The target is a response regulatory domain-containing protein from Burkholderia sp. Leaf177.

Target sequence: MCYSLEIGLIVQLCRSCTAARLRTLIPVFEKMSKRLPHDDQTEFSVWNKKRSVQPGIQRKVLVAHTDRSIGESIVLMLGLRGNSSMYAPDLESLHLQLDFWDPAVVFIDTRLEDKTDYAFMLAMKSDPLHSARLWIAMSDIAKEESAETLRNMGFDGLCRRPCPVWKLYEILNEFYLPITRQHDPDQDK

Starting nanobody, numbered sequentially along the chain: QVQLQESGGGLVQPGGSLRLSCAASGRLSGVIGMSWFRQAPGKEREFVAVAVVKGGSTFYADSVQGRFTVSRDDAKNTVYLQMNSLKPEDTAVYYCAIAIRSSTGRPDYYWGQGTQVTVSA

Computed backbone of the complex, before any changes:
């Protein structure tokens, strides 16, 4: 490992490093080198194209985000476009609002999850009531948040943080597009 | 493990007011929400109001928005429902429910026995 060209910078910085110190540096080097170009190019994707089938229903949208200022700003901006939106600061608040307010669309900051197991999303995926909702990850570019991982955990799509609100609005317009006609997203502006 | 005691139901005329109380006792570590539901004869149980513990947010069913107010007394582990401008369609058995954090991600819900509210001329 000390002679590998992939870790040449680490070897250069640690000429006198012990094996223990090199083991400490290898995870940092692997993190630095694990960004795949394909994953980095995907800023926005919806792979499960769910639709609301009831025209004129109130657009109930839940925004779960670790940063209150960002989350409430998204809610405000979505509200200006005619959505009924609510902010949730954590998974417990999110779950209560799912059960009691019954939103059809959830934008969820992946930092709210333990990304080693995604236990919350797996529980949502296993419950038909919750798996019927549109679940969009507001995600980072890390390996644990790849499109494949998020799809396997039950998400229907992703938007890489920082998520521009106009992309969230495009997702909402697509979801609320009537099944019997083509939706023009510019009409909602 | 968790006991809920509801009170304050009764008969009231249209336009009147009632205040429901629900006192919780037992193992209450990890309560995340305290709520009210109702069930009219021949109908399914429906959500009325919830007080979220973290942040203090409240949410209401559309049918009661502006007329009902949910509040909590943390020291007494009690949730209240102030019901104003009551209508005959508010007639139902009202249930208290609390949500307790669980390790599986889905809250554990505990229900009271219910208290009858009747709105009749």

Every structure and binding outcome here is a computed prediction, with no experimental measurement behind it.

## Mutant 1

We begin in the binder's CDR3, with G to A at position 105 and P to E at position 107. Both original residues meet the target's H95, the glycine through a backbone hydrogen bond. The mutant scores far below its parent, the starting design, which we keep. No reliable pose emerges; perhaps the loop needs proline's rigidity.

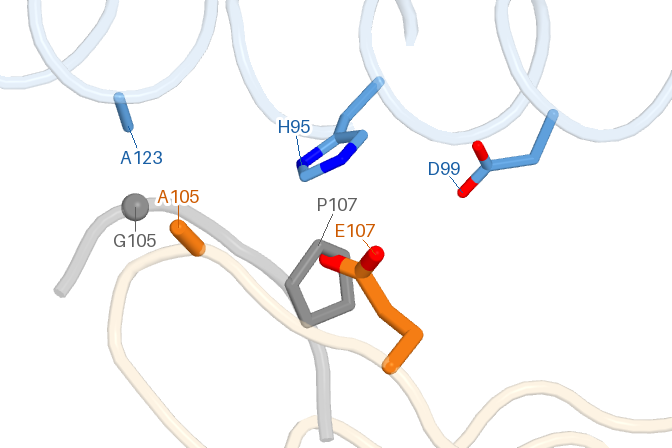
G105A and P107E near the target's H95, D99 and A123, with old side chains gray, new ones orange and target residues blue. Here and below, any dashes link polar atoms that lie close in one sampled model; the description keeps to bonds found in a majority of the models.

## Mutant 2

Next come I to Y at position 32, in CDR1, and A to I at position 99, in CDR3. I32 rests against the target's E92 and L96, and A99 grazes L96. This pair is expected to reduce affinity, so we drop it. The pose is uncertain, and two larger side chains may crowd L96.

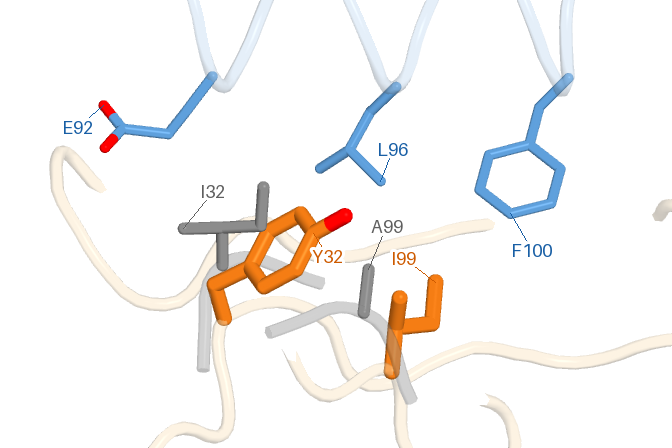
I32Y and A99I with the target's E92, L96 and F100.

## Mutant 3

In CDR3, we have T to N at position 104 and R to L at position 106. T104 brushes the target's A123, while R106 lies against H95 and forms a salt bridge with D127. The mutant scores below the parent and is set aside. Its placement is unclear, but leucine cannot form that salt bridge, which may contribute.

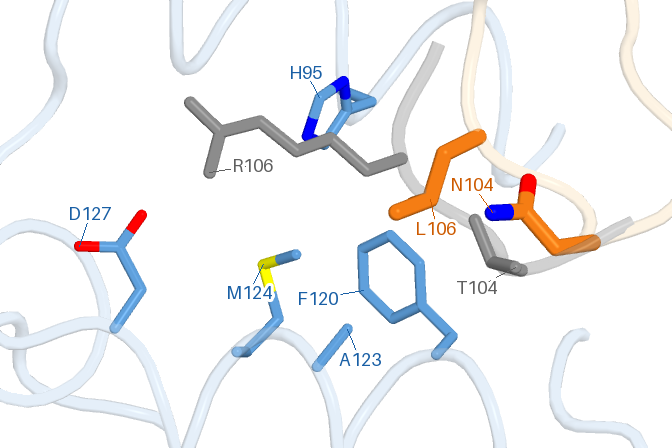
R106L and T104N with the target's H95, A123 and D127.

## Mutant 4

Now take I to W at position 32 and Y to N at position 109. I32 contacts the target's E92 and L96; Y109, in CDR3, covers L96, D99 and F100 and hydrogen-bonds to D99. Together they are expected to reduce affinity sharply, and the parent stays. With no dependable pose, we can only suspect the lost aromatic surface or tryptophan's bulk.

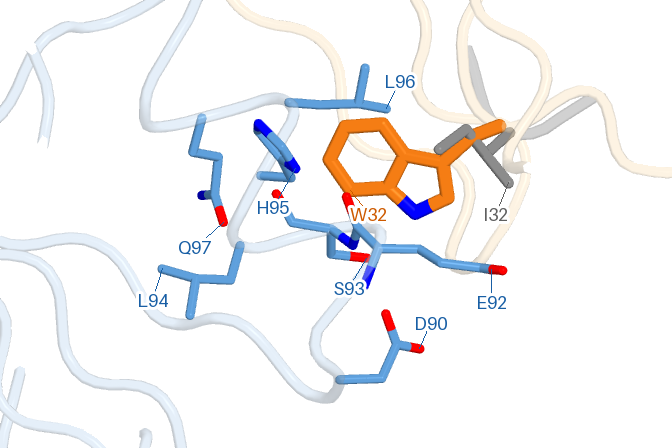
I32W laid onto the parent's pose, near the target's E92, S93 and L96.

## Mutant 5

This mutant has V to I at position 52 and F to K at position 59, both in CDR2, plus G to N at position 105. V52 skims the target's S93 and L96, F59 leans on M86 and Q97, and G105 bonds to H95 through its backbone. The combination is expected to enhance affinity and becomes the parent.

I52 now presses against L96 and Q97. K59 hydrogen-bonds to the backbone of S85 and lies along M86 and W101. N105 keeps the H95 bond and adds L91 and F120. Elsewhere, the binder's F47 and V50 trade the target's F100 for W101 and M86, respectively, and its G55 backbone bonds to R68. Lysine plausibly suits this strand, offering a hydrocarbon stem and a hydrogen-bonding tip, though no edit is tested alone.

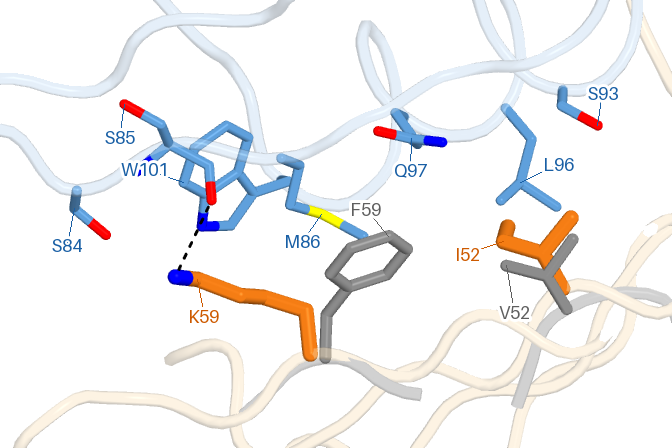
F59K and V52I, with the old binder laid onto the new pose, near the target's S85, M86, L96, Q97 and W101.

## Mutant 6

Back in CDR3, the edits are A to Y at position 99, N to D at position 105 and P to Y at position 107. A99 touches the target's L96; N105 meets L91, H95 and F120; P107 meets H95 and L96. Predicted affinity falls steeply, and we keep the parent. The model cannot place this mutant reliably. Crowding is a possible cause, as is a charge beside hydrophobic residues.

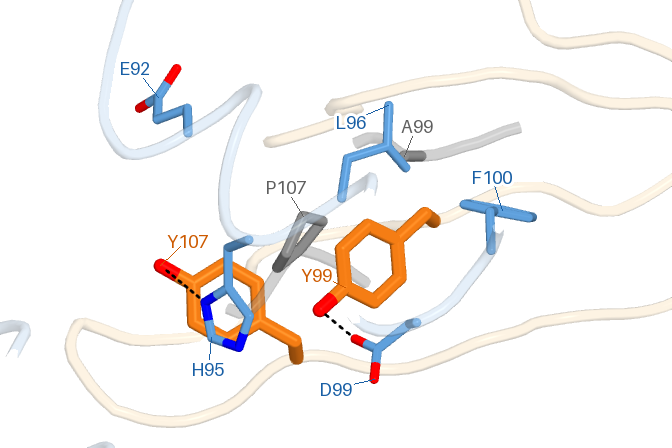
A99Y and P107Y with the target's H95, L96 and F100.

## Mutant 7

Consider S to T at position 102 and T to S at position 104, two CDR3 residues without lasting target contact. This mutant scores far above the parent and replaces it. Neither new residue holds a contact either, and the binder's R106 loses a backbone hydrogen bond to the target's H95. The contacts do not explain the gain.

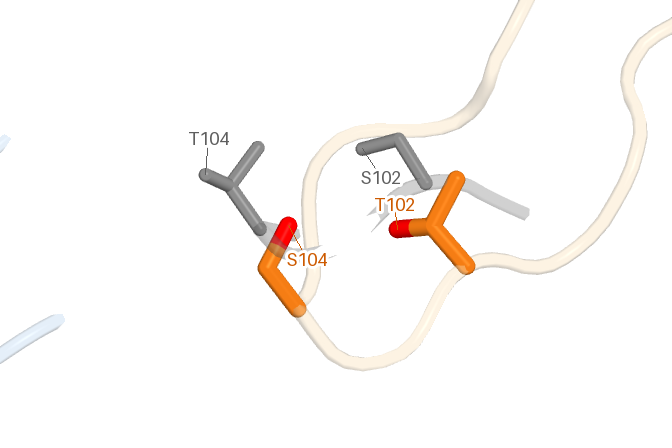
S102T and T104S, with no target residue close enough to be drawn.

## Mutant 8

In CDR2, we try S to L at position 57 and K to I at position 59. S57 lightly touches the target's E72, M86 and Y87; K59 bonds to the S85 backbone and contacts M86 and W101. The edits are expected to reduce affinity greatly and are discarded.

L57 reaches Q97, and I59 contacts M86, Q97 and W101, but the S85 bond disappears. The binder's F47 loses W101, I52 loses M86, and K54 shifts from P89 to D90. Hydrophobic contact apparently fails to make up for the lost bond and rearranged neighbors.

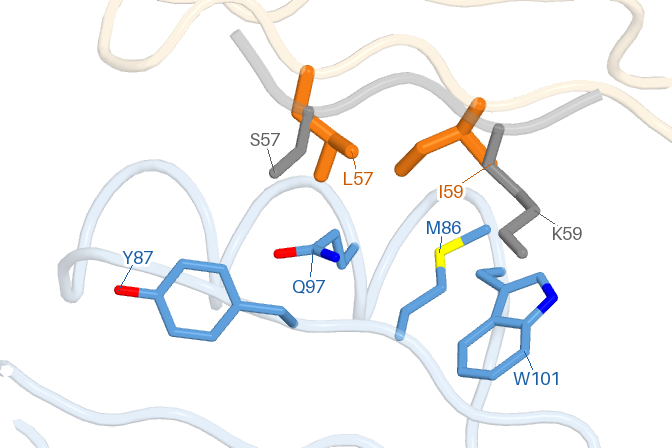
K59I and S57L, with the old binder laid onto the new pose, near the target's M86, Y87, Q97 and W101.

## Mutant 9

Staying in CDR2, we have I to V at position 52 and S to T at position 57. I52 contacts the target's M86, L96 and Q97, while S57 only brushes E72, M86 and Y87. The mutant scores above the parent, and both edits carry forward.

V52 retains just Q97, T57 settles against M86, and the binder's A99 gains the target's F100. Threonine's extra methyl may suit the methionine. The return to valine also suggests that isoleucine is not essential to mutant 5's gain.

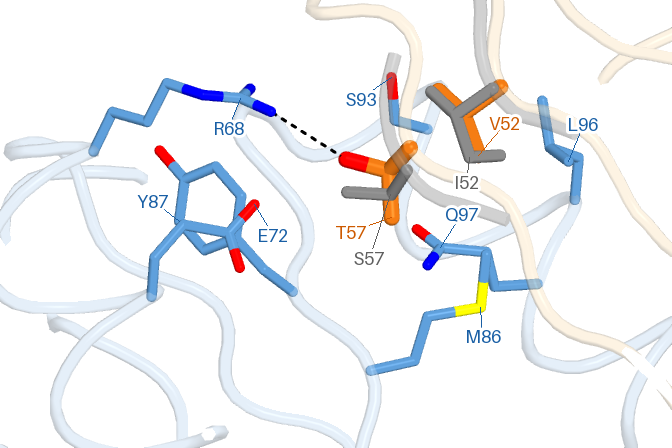
I52V and S57T with the target's M86, Y87, L96 and Q97.

## Mutant 10

Here the edits are K to F at position 59 and A to T at position 99. In this parent, K59 hydrogen-bonds to the target's S84 and the S85 backbone and contacts M86 and W101. A99 sits against L96 and F100. We see a large drop in predicted affinity, so the parent stands. No trustworthy pose results. Phenylalanine cannot make lysine's bonds, but the starting design docks with it, so threonine may share responsibility.

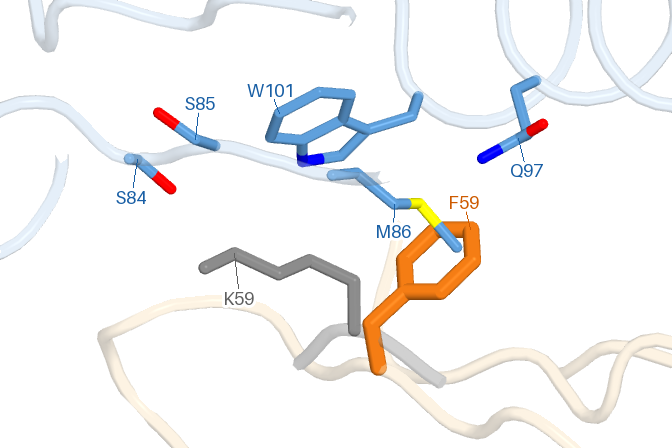
K59F laid onto the parent's pose, near the target's S84, S85, M86 and W101.

## Mutant 11

At the base of CDR3 come A to N at position 97 and I to S at position 98. A97 contacts the target's F100, which I98 only grazes. The pair scores far below the parent and is dropped. Its pose is unresolved; polar side chains may be poor company for the phenyl ring, or may unsettle the loop.

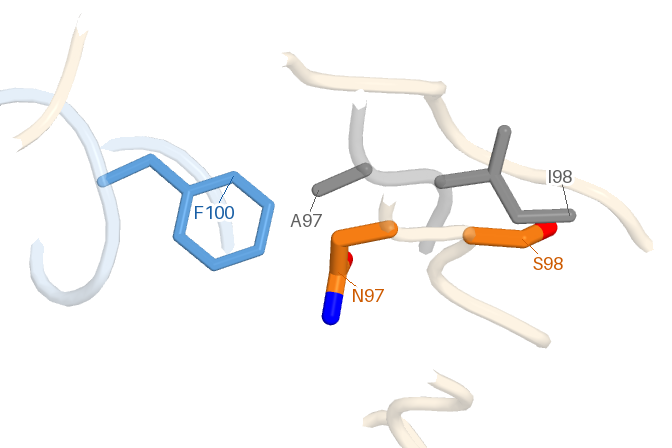
A97N and I98S with the target's F100.

## Mutant 12

Now we have T to S at position 58, in CDR2, and R to M at position 101, in CDR3. T58 skims the target's M86, and R101 forms a salt bridge with E92. These edits are expected to reduce affinity substantially, leaving the parent in place. Without a credible pose, losing the charge pair is a plausible but unproven explanation.

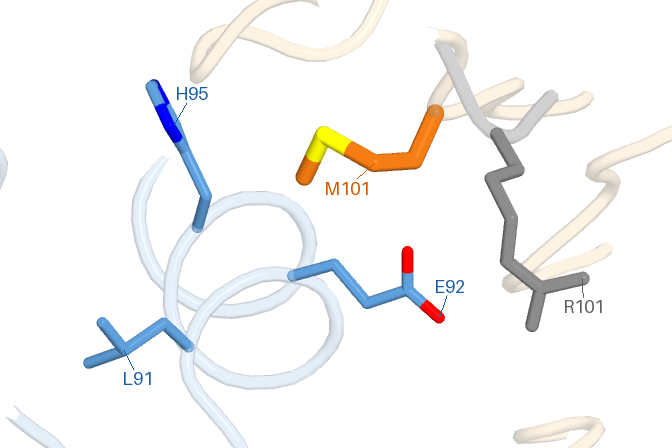
R101M laid onto the parent's pose, near the target's L91, E92 and H95.

## Mutant 13

Take A to L at position 99 and Y to D at position 109. Both original residues contact the target's L96 and F100, and Y109 hydrogen-bonds to the target's D99. The mutant falls far below the parent, which we retain. Its docking is uncertain, but aspartate could repel D99, and leucine may not fit.

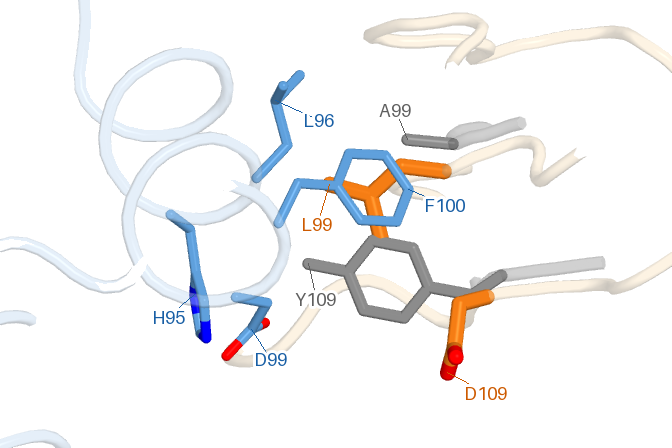
Y109D and A99L laid onto the parent's pose, near the target's L96, D99 and F100.

## Mutant 14

This one combines I to H at position 32 and M to W at position 34, in CDR1, with A to W at position 99. I32 meets the target's E92 and L96, M34 brushes F100, and A99 touches L96 and F100. A large loss of affinity is predicted, and the parent remains. No convincing pose appears; three new rings may overfill the space along this helix.

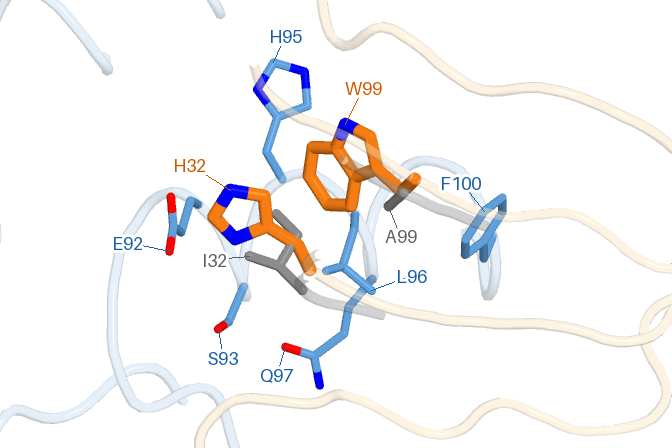
A99W and I32H laid onto the parent's pose, near the target's E92, L96 and F100.

## Mutant 15

The edits are G to Y at position 33, K to I at position 59 and A to L at position 99. G33, in CDR1, grazes the target's L96; K59 bonds to S84 and S85; A99 contacts L96 and F100. The mutant scores far below the parent and is discarded. Its pose is also unreliable, with added bulk and lost hydrogen bonds both possible causes.

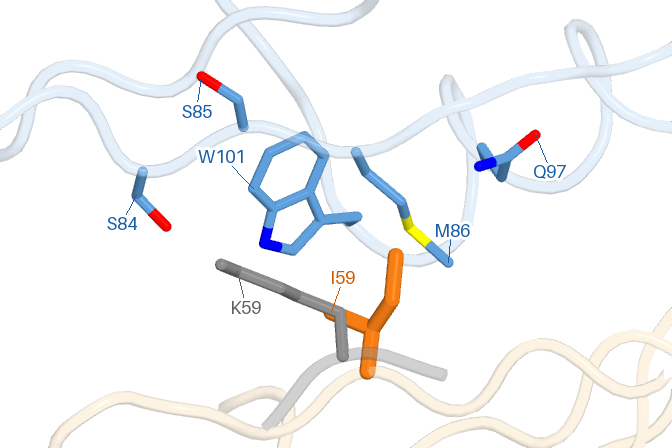
K59I laid onto the parent's pose, near the target's S84, S85, M86 and W101.

## What this target wants

The best design is mutant 9, which scores far above the start and has a confidently predicted interface. It carries T57, K59, T102, S104 and N105.

Final sequence: QVQLQESGGGLVQPGGSLRLSCAASGRLSGVIGMSWFRQAPGKEREFVAVAVVKGGTTKYADSVQGRFTVSRDDAKNTVYLQMNSLKPEDTAVYYCAIAIRTSSNRPDYYWGQGTQVTVSA

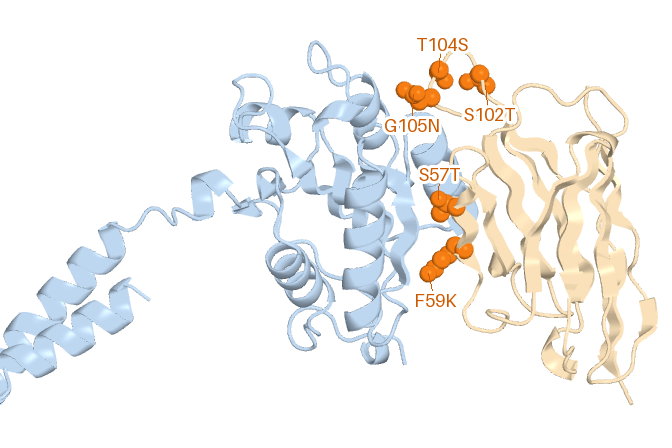
The final complex, with the target pale blue, the binder pale orange and side chains that differ from the start as orange spheres.

The predictions favor a close, largely hydrophobic fit around the target's L96 and F100. The binder supplies I32, framework F37 and F47, V50, small A97 and A99, and Y109, whose hydroxyl can bond to the target's D99. Every mutant enlarging position 99 scores lower, as does every one replacing I32, P107 or Y109, although always alongside other edits.

Around that patch, the predictions favor lysine at binder position 59 for the target's S84 and S85, threonine at 57 beside M86, and neutral asparagine at 105 near L91, H95 and F120. The binder's R101 and K54 pair with the target's E92 and D90. T102 and S104 are favored together, for reasons the contacts leave open.

The predictions argue against extra bulk near L96 and F100, new acidic residues in CDR3, and hydrophobic replacements for K59, R101 or R106.